# Side-chain replacements in a minibinder against a deazaflavin-dependent oxidoreductase

The target is a nitroreductase family deazaflavin-dependent oxidoreductase from a Deltaproteobacteria bacterium.

Target sequence: MKPDLAARLAALKDRSTLRITTRGRRTGKPHTVPIWFVADGTSLYLATLNAKRDWVRNLRKTPDVALEVGELRVRGRARVVTDPAFEGRIRDLLARKYWMAWIGSWFRMGPDATFRVDDLEVT

Starting binder: SYTVDSILKLLSKNFPKYAPDFKKLLKSYNDDNKYDVLKELVKLMKKEAGGDKKAKKKVFNFIILIADFMKIDDDDKVEELVEILESN

Structure prediction before any mutation:
Amino acid sequence: MKPDLAARLAALKDRSTLRITTRGRRTGKPHTVPIWFVADGTSLYLATLNAKRDWVRNLRKTPDVALEVGELRVRGRARVVTDPAFEGRIRDLLARKYWMAWIGSWFRMGPDATFRVDDLEVT
Amino acid sequence: SYTVDSILKLLSKNFPKYAPDFKKLLKSYNDDNKYDVLKELVKLMKKEAGGDKKAKKKVFNFIILIADFMKIDDDDKVEELVEILESN
């Protein structure tokens, strides 16, 4: 019997990174890189301190992404998080996950970009 | 914002064996050599980490952190650093 998606993501929440695959904005080819994330319910939240990274620029042009968390592979459509209260929740989740002592200063100002990926489909 | 001294403190706390080397490398980096400096930091962290899985996870997180600090935007370079960590 397969656990539901929320249970699978909860079991993987302590992994340091996931691998995101975006579509290269110039080449159209897949581009895969490890990034920081948090899992909450059935959603994945992606964050970076540097919105100029290639995966962010690719994502903004083509928001359909593939995500690999351990052995779990999912697809979804990324959306920018713009609600200040929701951004605060994501900042708090990131701070709790990534050691308050050594990433606290990085997240005090907030991530440079934050995305949510809902309605994930297992692949 | 984070400073060189903040990053040096974090590195030295988590990988104390090479703290003098981290200081030397971080005090001398510039836009031309920053990828090479980060590569050297990764090699030293890896050397102290050995086969310890927890320590290797720390190295991975430091790769992401320091690449963002140094404004290394090229994901191919980040993947090269991850490959160094994962190699023998």

All structures and binding outcomes here are computed predictions, not laboratory measurements.

## 1. E79→M

The mutant carrying E79→M is predicted to bind more strongly than the starting design. In binder helix 5, E79 forms a salt bridge with target R19. Methionine instead lies against target T32 and V33, while binder E86 takes up the bridge. The benefit may come from adding nonpolar contact while keeping R19 paired. This mutant becomes the baseline.

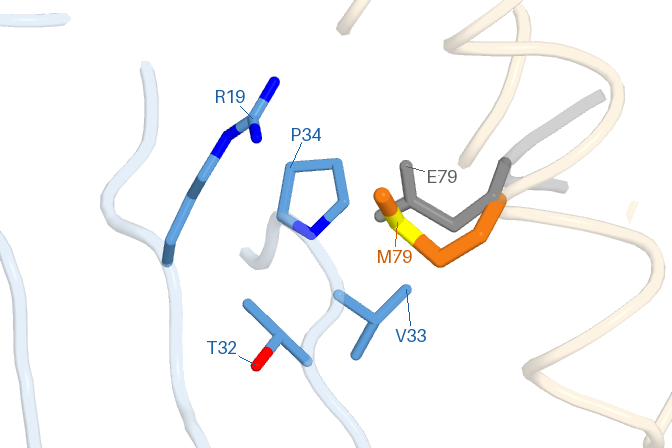
E79→M beside target R19, T32, V33 and P34, with the old side chain gray, the new one orange and target residues blue. Throughout, dashed lines are the polar contacts of just the one model drawn; the text counts only contacts that most of the models share.

## 2. I64→L

The predicted effect of I64→L on binding is unfavorable. In binder helix 4, I64 rests against target I35 and W36. Leucine keeps both partners and also reaches target P34, so the contacts do not explain the decline. The baseline keeps I64.

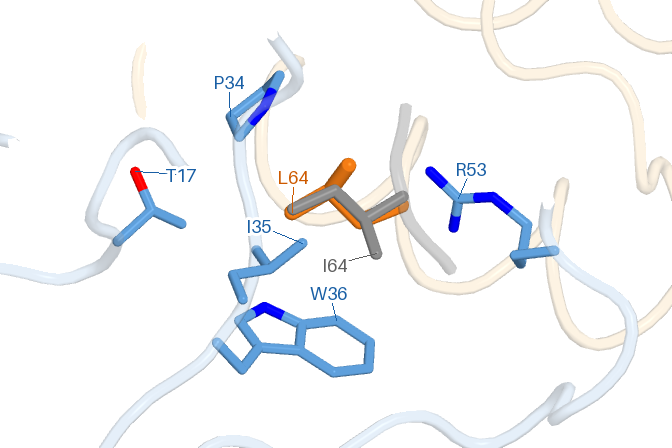
I64→L with target P34, I35 and W36.

## 3. I64→S

Swapping in I64→S is expected to leave a far weaker binder. The mutant cannot be placed reliably on the target, so its contacts are unknown. Small, polar serine probably cannot cover target I35 and W36 as isoleucine does. The baseline stands.

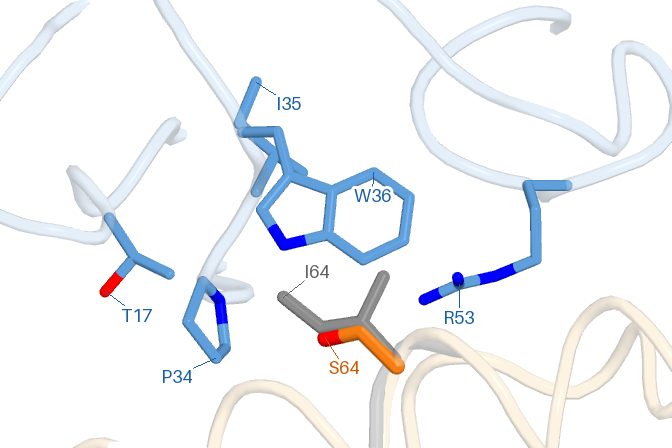
I64→S laid onto the baseline pose, near target P34, I35 and W36.

## 4. F62→W, D73→Q and D74→A

With F62→W, D73→Q and D74→A together, modelled binding is far weaker than the baseline's. At position 62 of binder helix 4, either ring meets target W102. In the following loop, Q73 keeps the contact with target K52 and the backbone hydrogen bond with target D54, but trades a hydrogen bond to target N50 for one to R57. A74 removes a negative charge near target D54 and only grazes that residue.

Losing the N50 bond may outweigh any relief of repulsion, but no replacement can be blamed individually. None is kept.

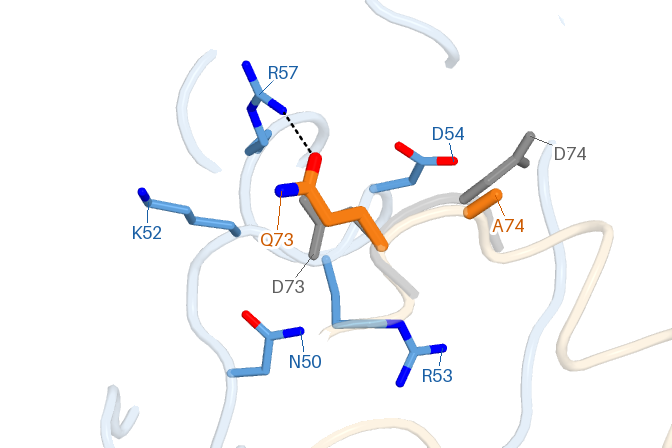
D73→Q and D74→A with target N50, K52, D54 and R57.

## 5. N61→S, L65→F and D68→S

The combination of N61→S, L65→F and D68→S is computed to be strongly unfavorable for binding. All lie in binder helix 4. In the baseline, N61 hydrogen-bonds to target S16 and W36 and touches W102, while L65 fits against target W36, I103 and W106. Binder D68 meets target L49 and N50 and forms a salt bridge with R53.

No dependable arrangement emerges for the mutant. Lost polar bonds or crowding by phenylalanine could each contribute, and the set is discarded.

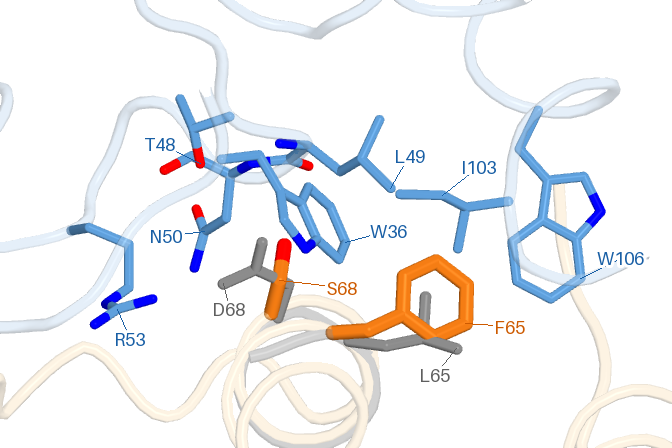
D68→S and L65→F laid onto the baseline pose, with target W36, N50, R53, I103 and W106.

## 6. E86→M

Introducing E86→M is predicted to weaken the binder greatly. E86, in binder helix 5, supplies the baseline's salt bridge to target R19, and the mutant's position on the target is uncertain. With methionine already at binder position 79, the replacement probably leaves R19 without an acidic partner. E86 stays.

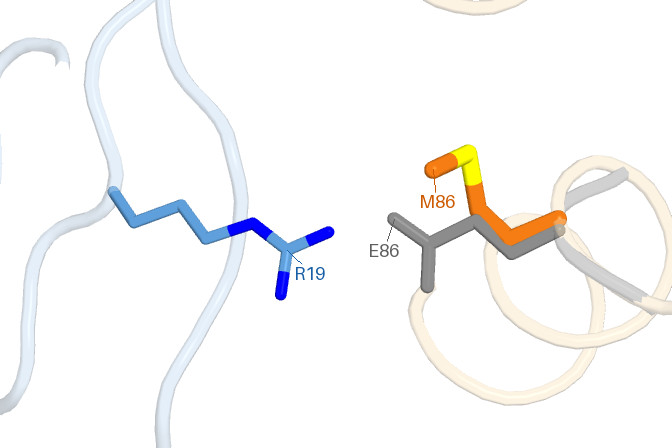
E86→M laid onto the baseline pose, beside target R19.

## 7. D75→V

The D75→V mutant is expected to bind far more weakly than the baseline. D75, in binder helix 5, forms a salt bridge with target R53, hydrogen-bonds to the backbone of target W55 and nestles against V33, D54 and W55. Its own backbone bonds to target D54.

The mutant has no trustworthy placement. Valine offers neither charge nor side-chain hydrogen bonds, which appear to matter more than escaping the like charge of target D54. D75 is retained.

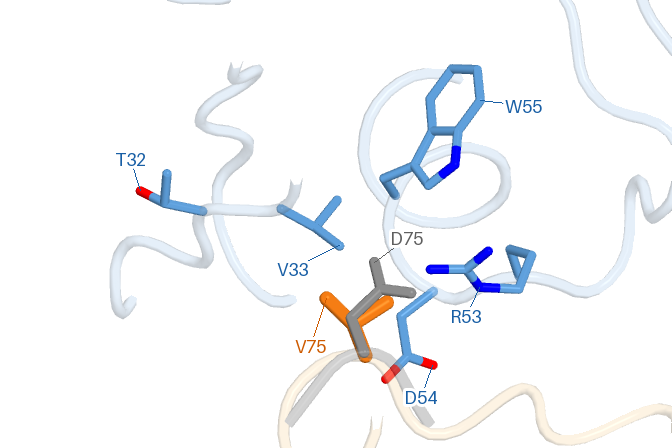
D75→V laid onto the baseline pose, with target V33, R53, D54 and W55.

## 8. K57→Q

The computed effect of K57→Q on binding is roughly neutral. At this position in binder helix 4, lysine and glutamine both merely brush target S16, suggesting that the charge matters little. Elsewhere, binder N61 gains contact with target Y98, and binder D75 no longer rests against target W55. The baseline is unchanged.

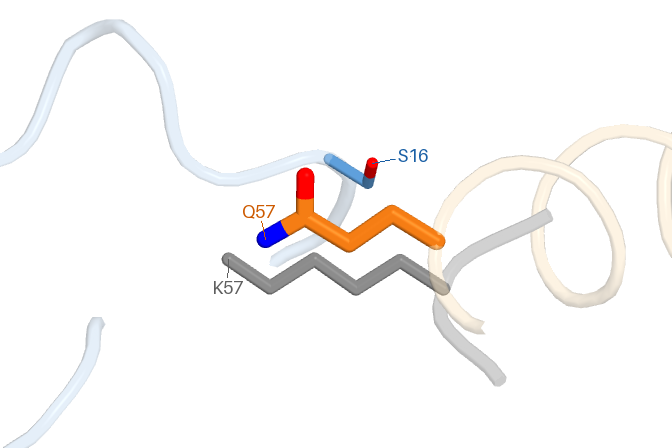
K57→Q beside target S16.

## 9. K58→W

Swapping in K58→W is predicted to give a stronger binder. K58, in binder helix 4, has no persistent target partner, whereas tryptophan reaches target M100. Binder I64 also gains contact with target T17, while binder F69 meets target L49 and binder K71 hydrogen-bonds to its backbone. Binder Y2 loses target W106, and binder N61 loses target W102 and its bond to W36.

Aromatic rings pair well with methionine, although the benefit could also stem from the wider rearrangement. W58 enters the baseline.

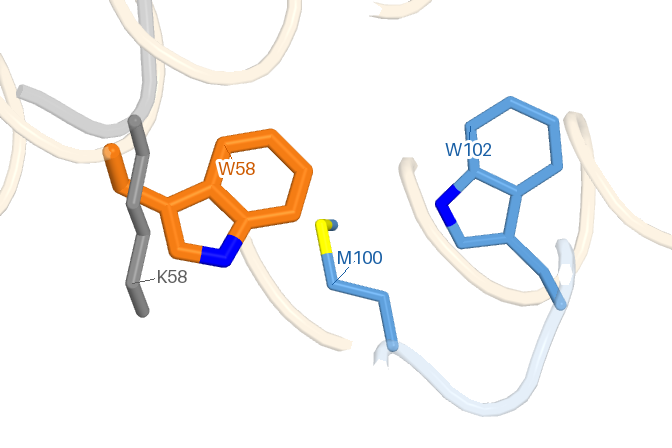
K58→W with target M100 and W102.

## 10. I64→L

With W58 present, the I64→L mutant is modelled as binding about as strongly as the baseline. Leucine keeps target P34 and W36 but loses T17. Binder W58, N61 and D68 gain contact with target W102, I103 and R53, respectively, while binder L65 and F69 part from target W36 and L49. These shifts may offset one another. I64 remains.

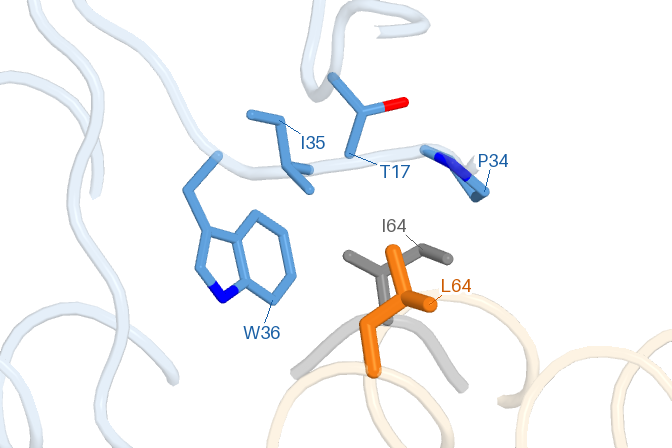
I64→L with target T17, P34, I35 and W36.

## 11. D75→R

The replacement D75→R is predicted to be highly unfavorable for binding. Binder D75 now hydrogen-bonds to target H31, besides its links to R53, D54 and W55. The mutant cannot be positioned with confidence. Arginine might complement target D54, but it is long and would be expected to repel R53. As with valine, losing the aspartate's polar network is a likely cause, and D75 stays.

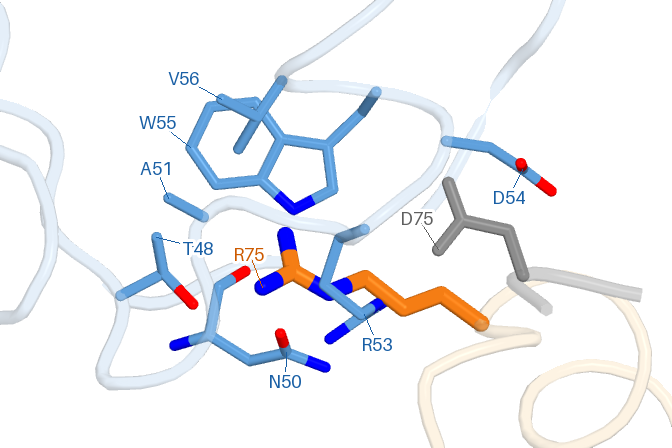
D75→R laid onto the baseline pose, with target N50, R53, D54 and W55.

## 12. V78→W

Introducing V78→W is expected to leave a much weaker binder. V78, in binder helix 5, makes only glancing contact with target R53, and the mutant yields no reliable complex. The large indole may simply not fit, since light contact need not mean spare room. The baseline keeps valine.

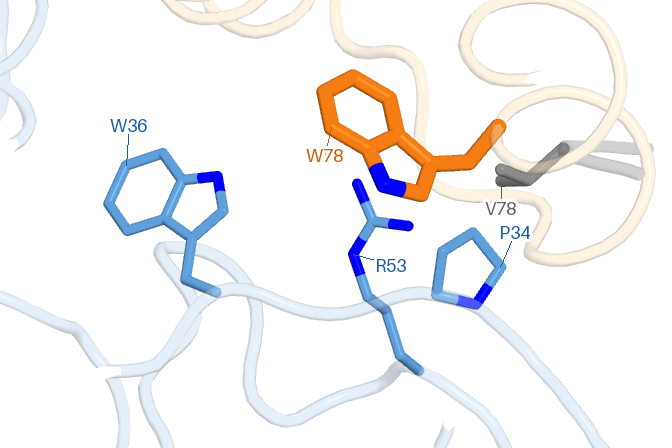
V78→W with target P34, W36 and R53.

## 13. F60→I

The F60→I mutant is predicted to bind more strongly than the baseline. In binder helix 4, F60 touches target T17 and P34, whereas isoleucine touches only P34. Binder N61 regains its hydrogen bond to target W36 and meets M100, and binder L10 shifts from target W102 to I103. Binder F69 and M79 lose target L49 and P34, respectively.

The smaller side chain may let the helix settle more comfortably. I60 is carried forward.

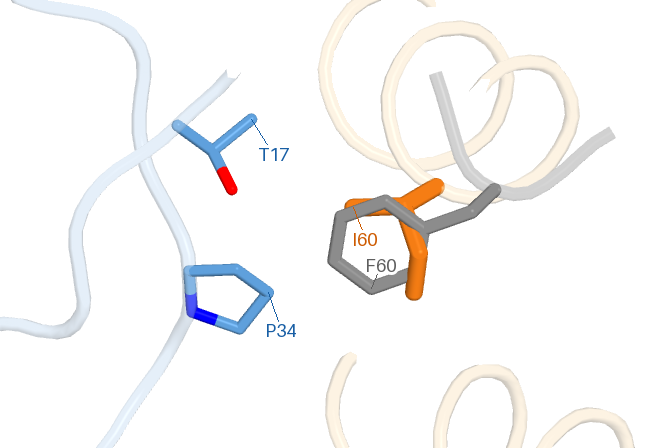
F60→I beside target T17 and P34.

## 14. I64→L

With I60 in place, the computed effect of I64→L on binding is unfavorable. Leucine retains target P34, I35 and W36 but loses T17. Binder L10 moves from target I103 to W102, and binder L65 from target M100 to W102. Binder N61 gains target I103, while binder A67 loses target R53.

The T17 contact also disappears in the neutral mutant 10, so its loss alone does not explain the result. The baseline stands.

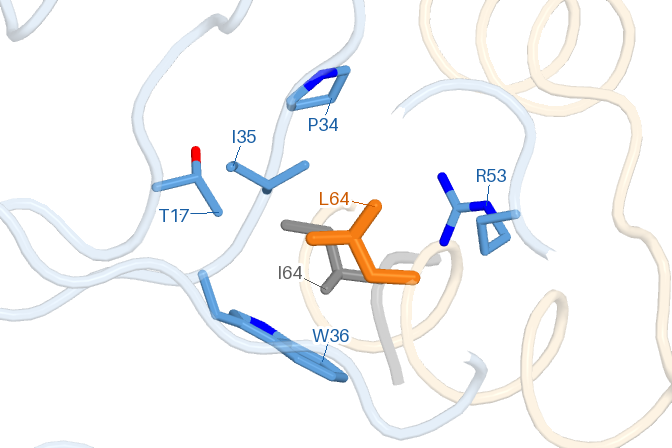
I64→L among target T17, P34, I35, W36 and R53.

## 15. E86→K

Swapping in E86→K is predicted to weaken the binder. The salt bridge to target R19 gives way to neighboring positive charges, and binder V78 and M79 lose contact with target V33 and T32, respectively. Together with E86→M, this suggests a need for an acid here, though the contacts do not explain why methionine's predicted penalty is larger. E86 is kept.

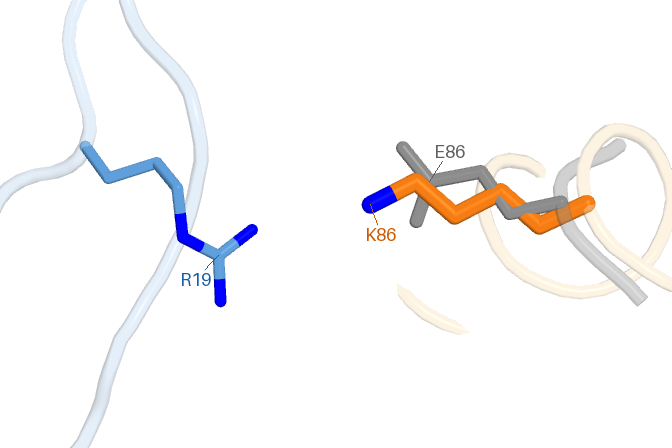
E86→K beside target R19.

## 16. W58→K, F62→Y and I64→L

The mutant combining W58→K, F62→Y and I64→L is predicted to bind more strongly than the baseline. Within binder helix 4, restoring K58 removes a contact with target M100, and Y62 loses phenylalanine's faint touch on that residue. Neither has a stable target partner. L64 keeps target P34, I35 and W36 but loses T17. Binder D75 again rests against target W55, while binder L10, A67 and D68 lose packing with target I103, R53 and T48, respectively.

These contacts do not readily explain the gain, and no single replacement can take the credit. All three are adopted.

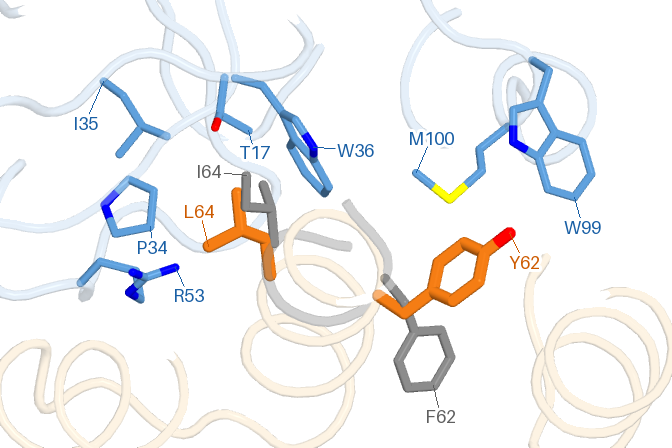
I64→L and F62→Y with target T17, P34, I35, W36, W99 and M100.

## The resulting design and what the target favors

Mutant 16 is the best design overall, with a confidently modelled interface and far better predicted binding than the start. It carries E79→M, F60→I, F62→Y and I64→L.

Final binder: SYTVDSILKLLSKNFPKYAPDFKKLLKSYNDDNKYDVLKELVKLMKKEAGGDKKAKKKVINYILLIADFMKIDDDDKVMELVEILESN

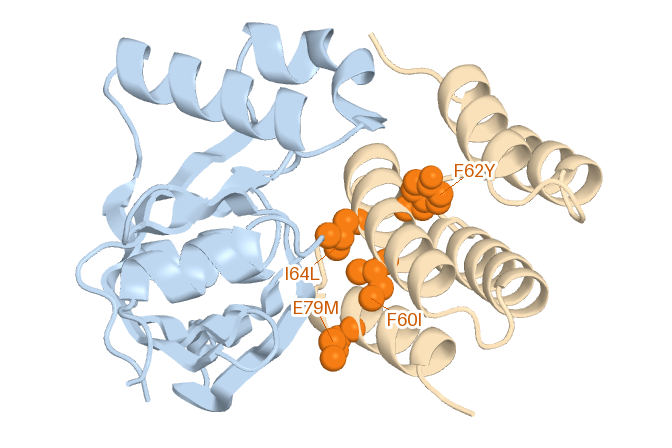
The final complex, with the target pale blue, the binder pale orange and side chains that differ from the start as orange spheres.

The predictions favor medium-sized aliphatic side chains over target V33 to W36, supplied by binder I60, L64, L65, V78 and V82. Isoleucine is preferred to phenylalanine at 60, while the choice between isoleucine and leucine at 64 appears to depend on the surrounding sequence. Methionine is preferred to glutamate at 79, although it is not among the final contacts. Tryptophan at 58 helps in one background, but the best design does without it.

Around this patch, the predictions favor acids facing the target's arginines: binder D75 and D68 at R53, and binder E86 at R19. Hydrogen bonds also join binder N61 to target S16 and W36, and binder D73 to target N50. Single replacements support the roles of D75 and E86, whereas N61, D68 and D73 are altered only in groups.

The changes to avoid, by these predictions, are removing or reversing the charge at binder position 75 or 86, shrinking 64 to serine, and enlarging 78 to tryptophan.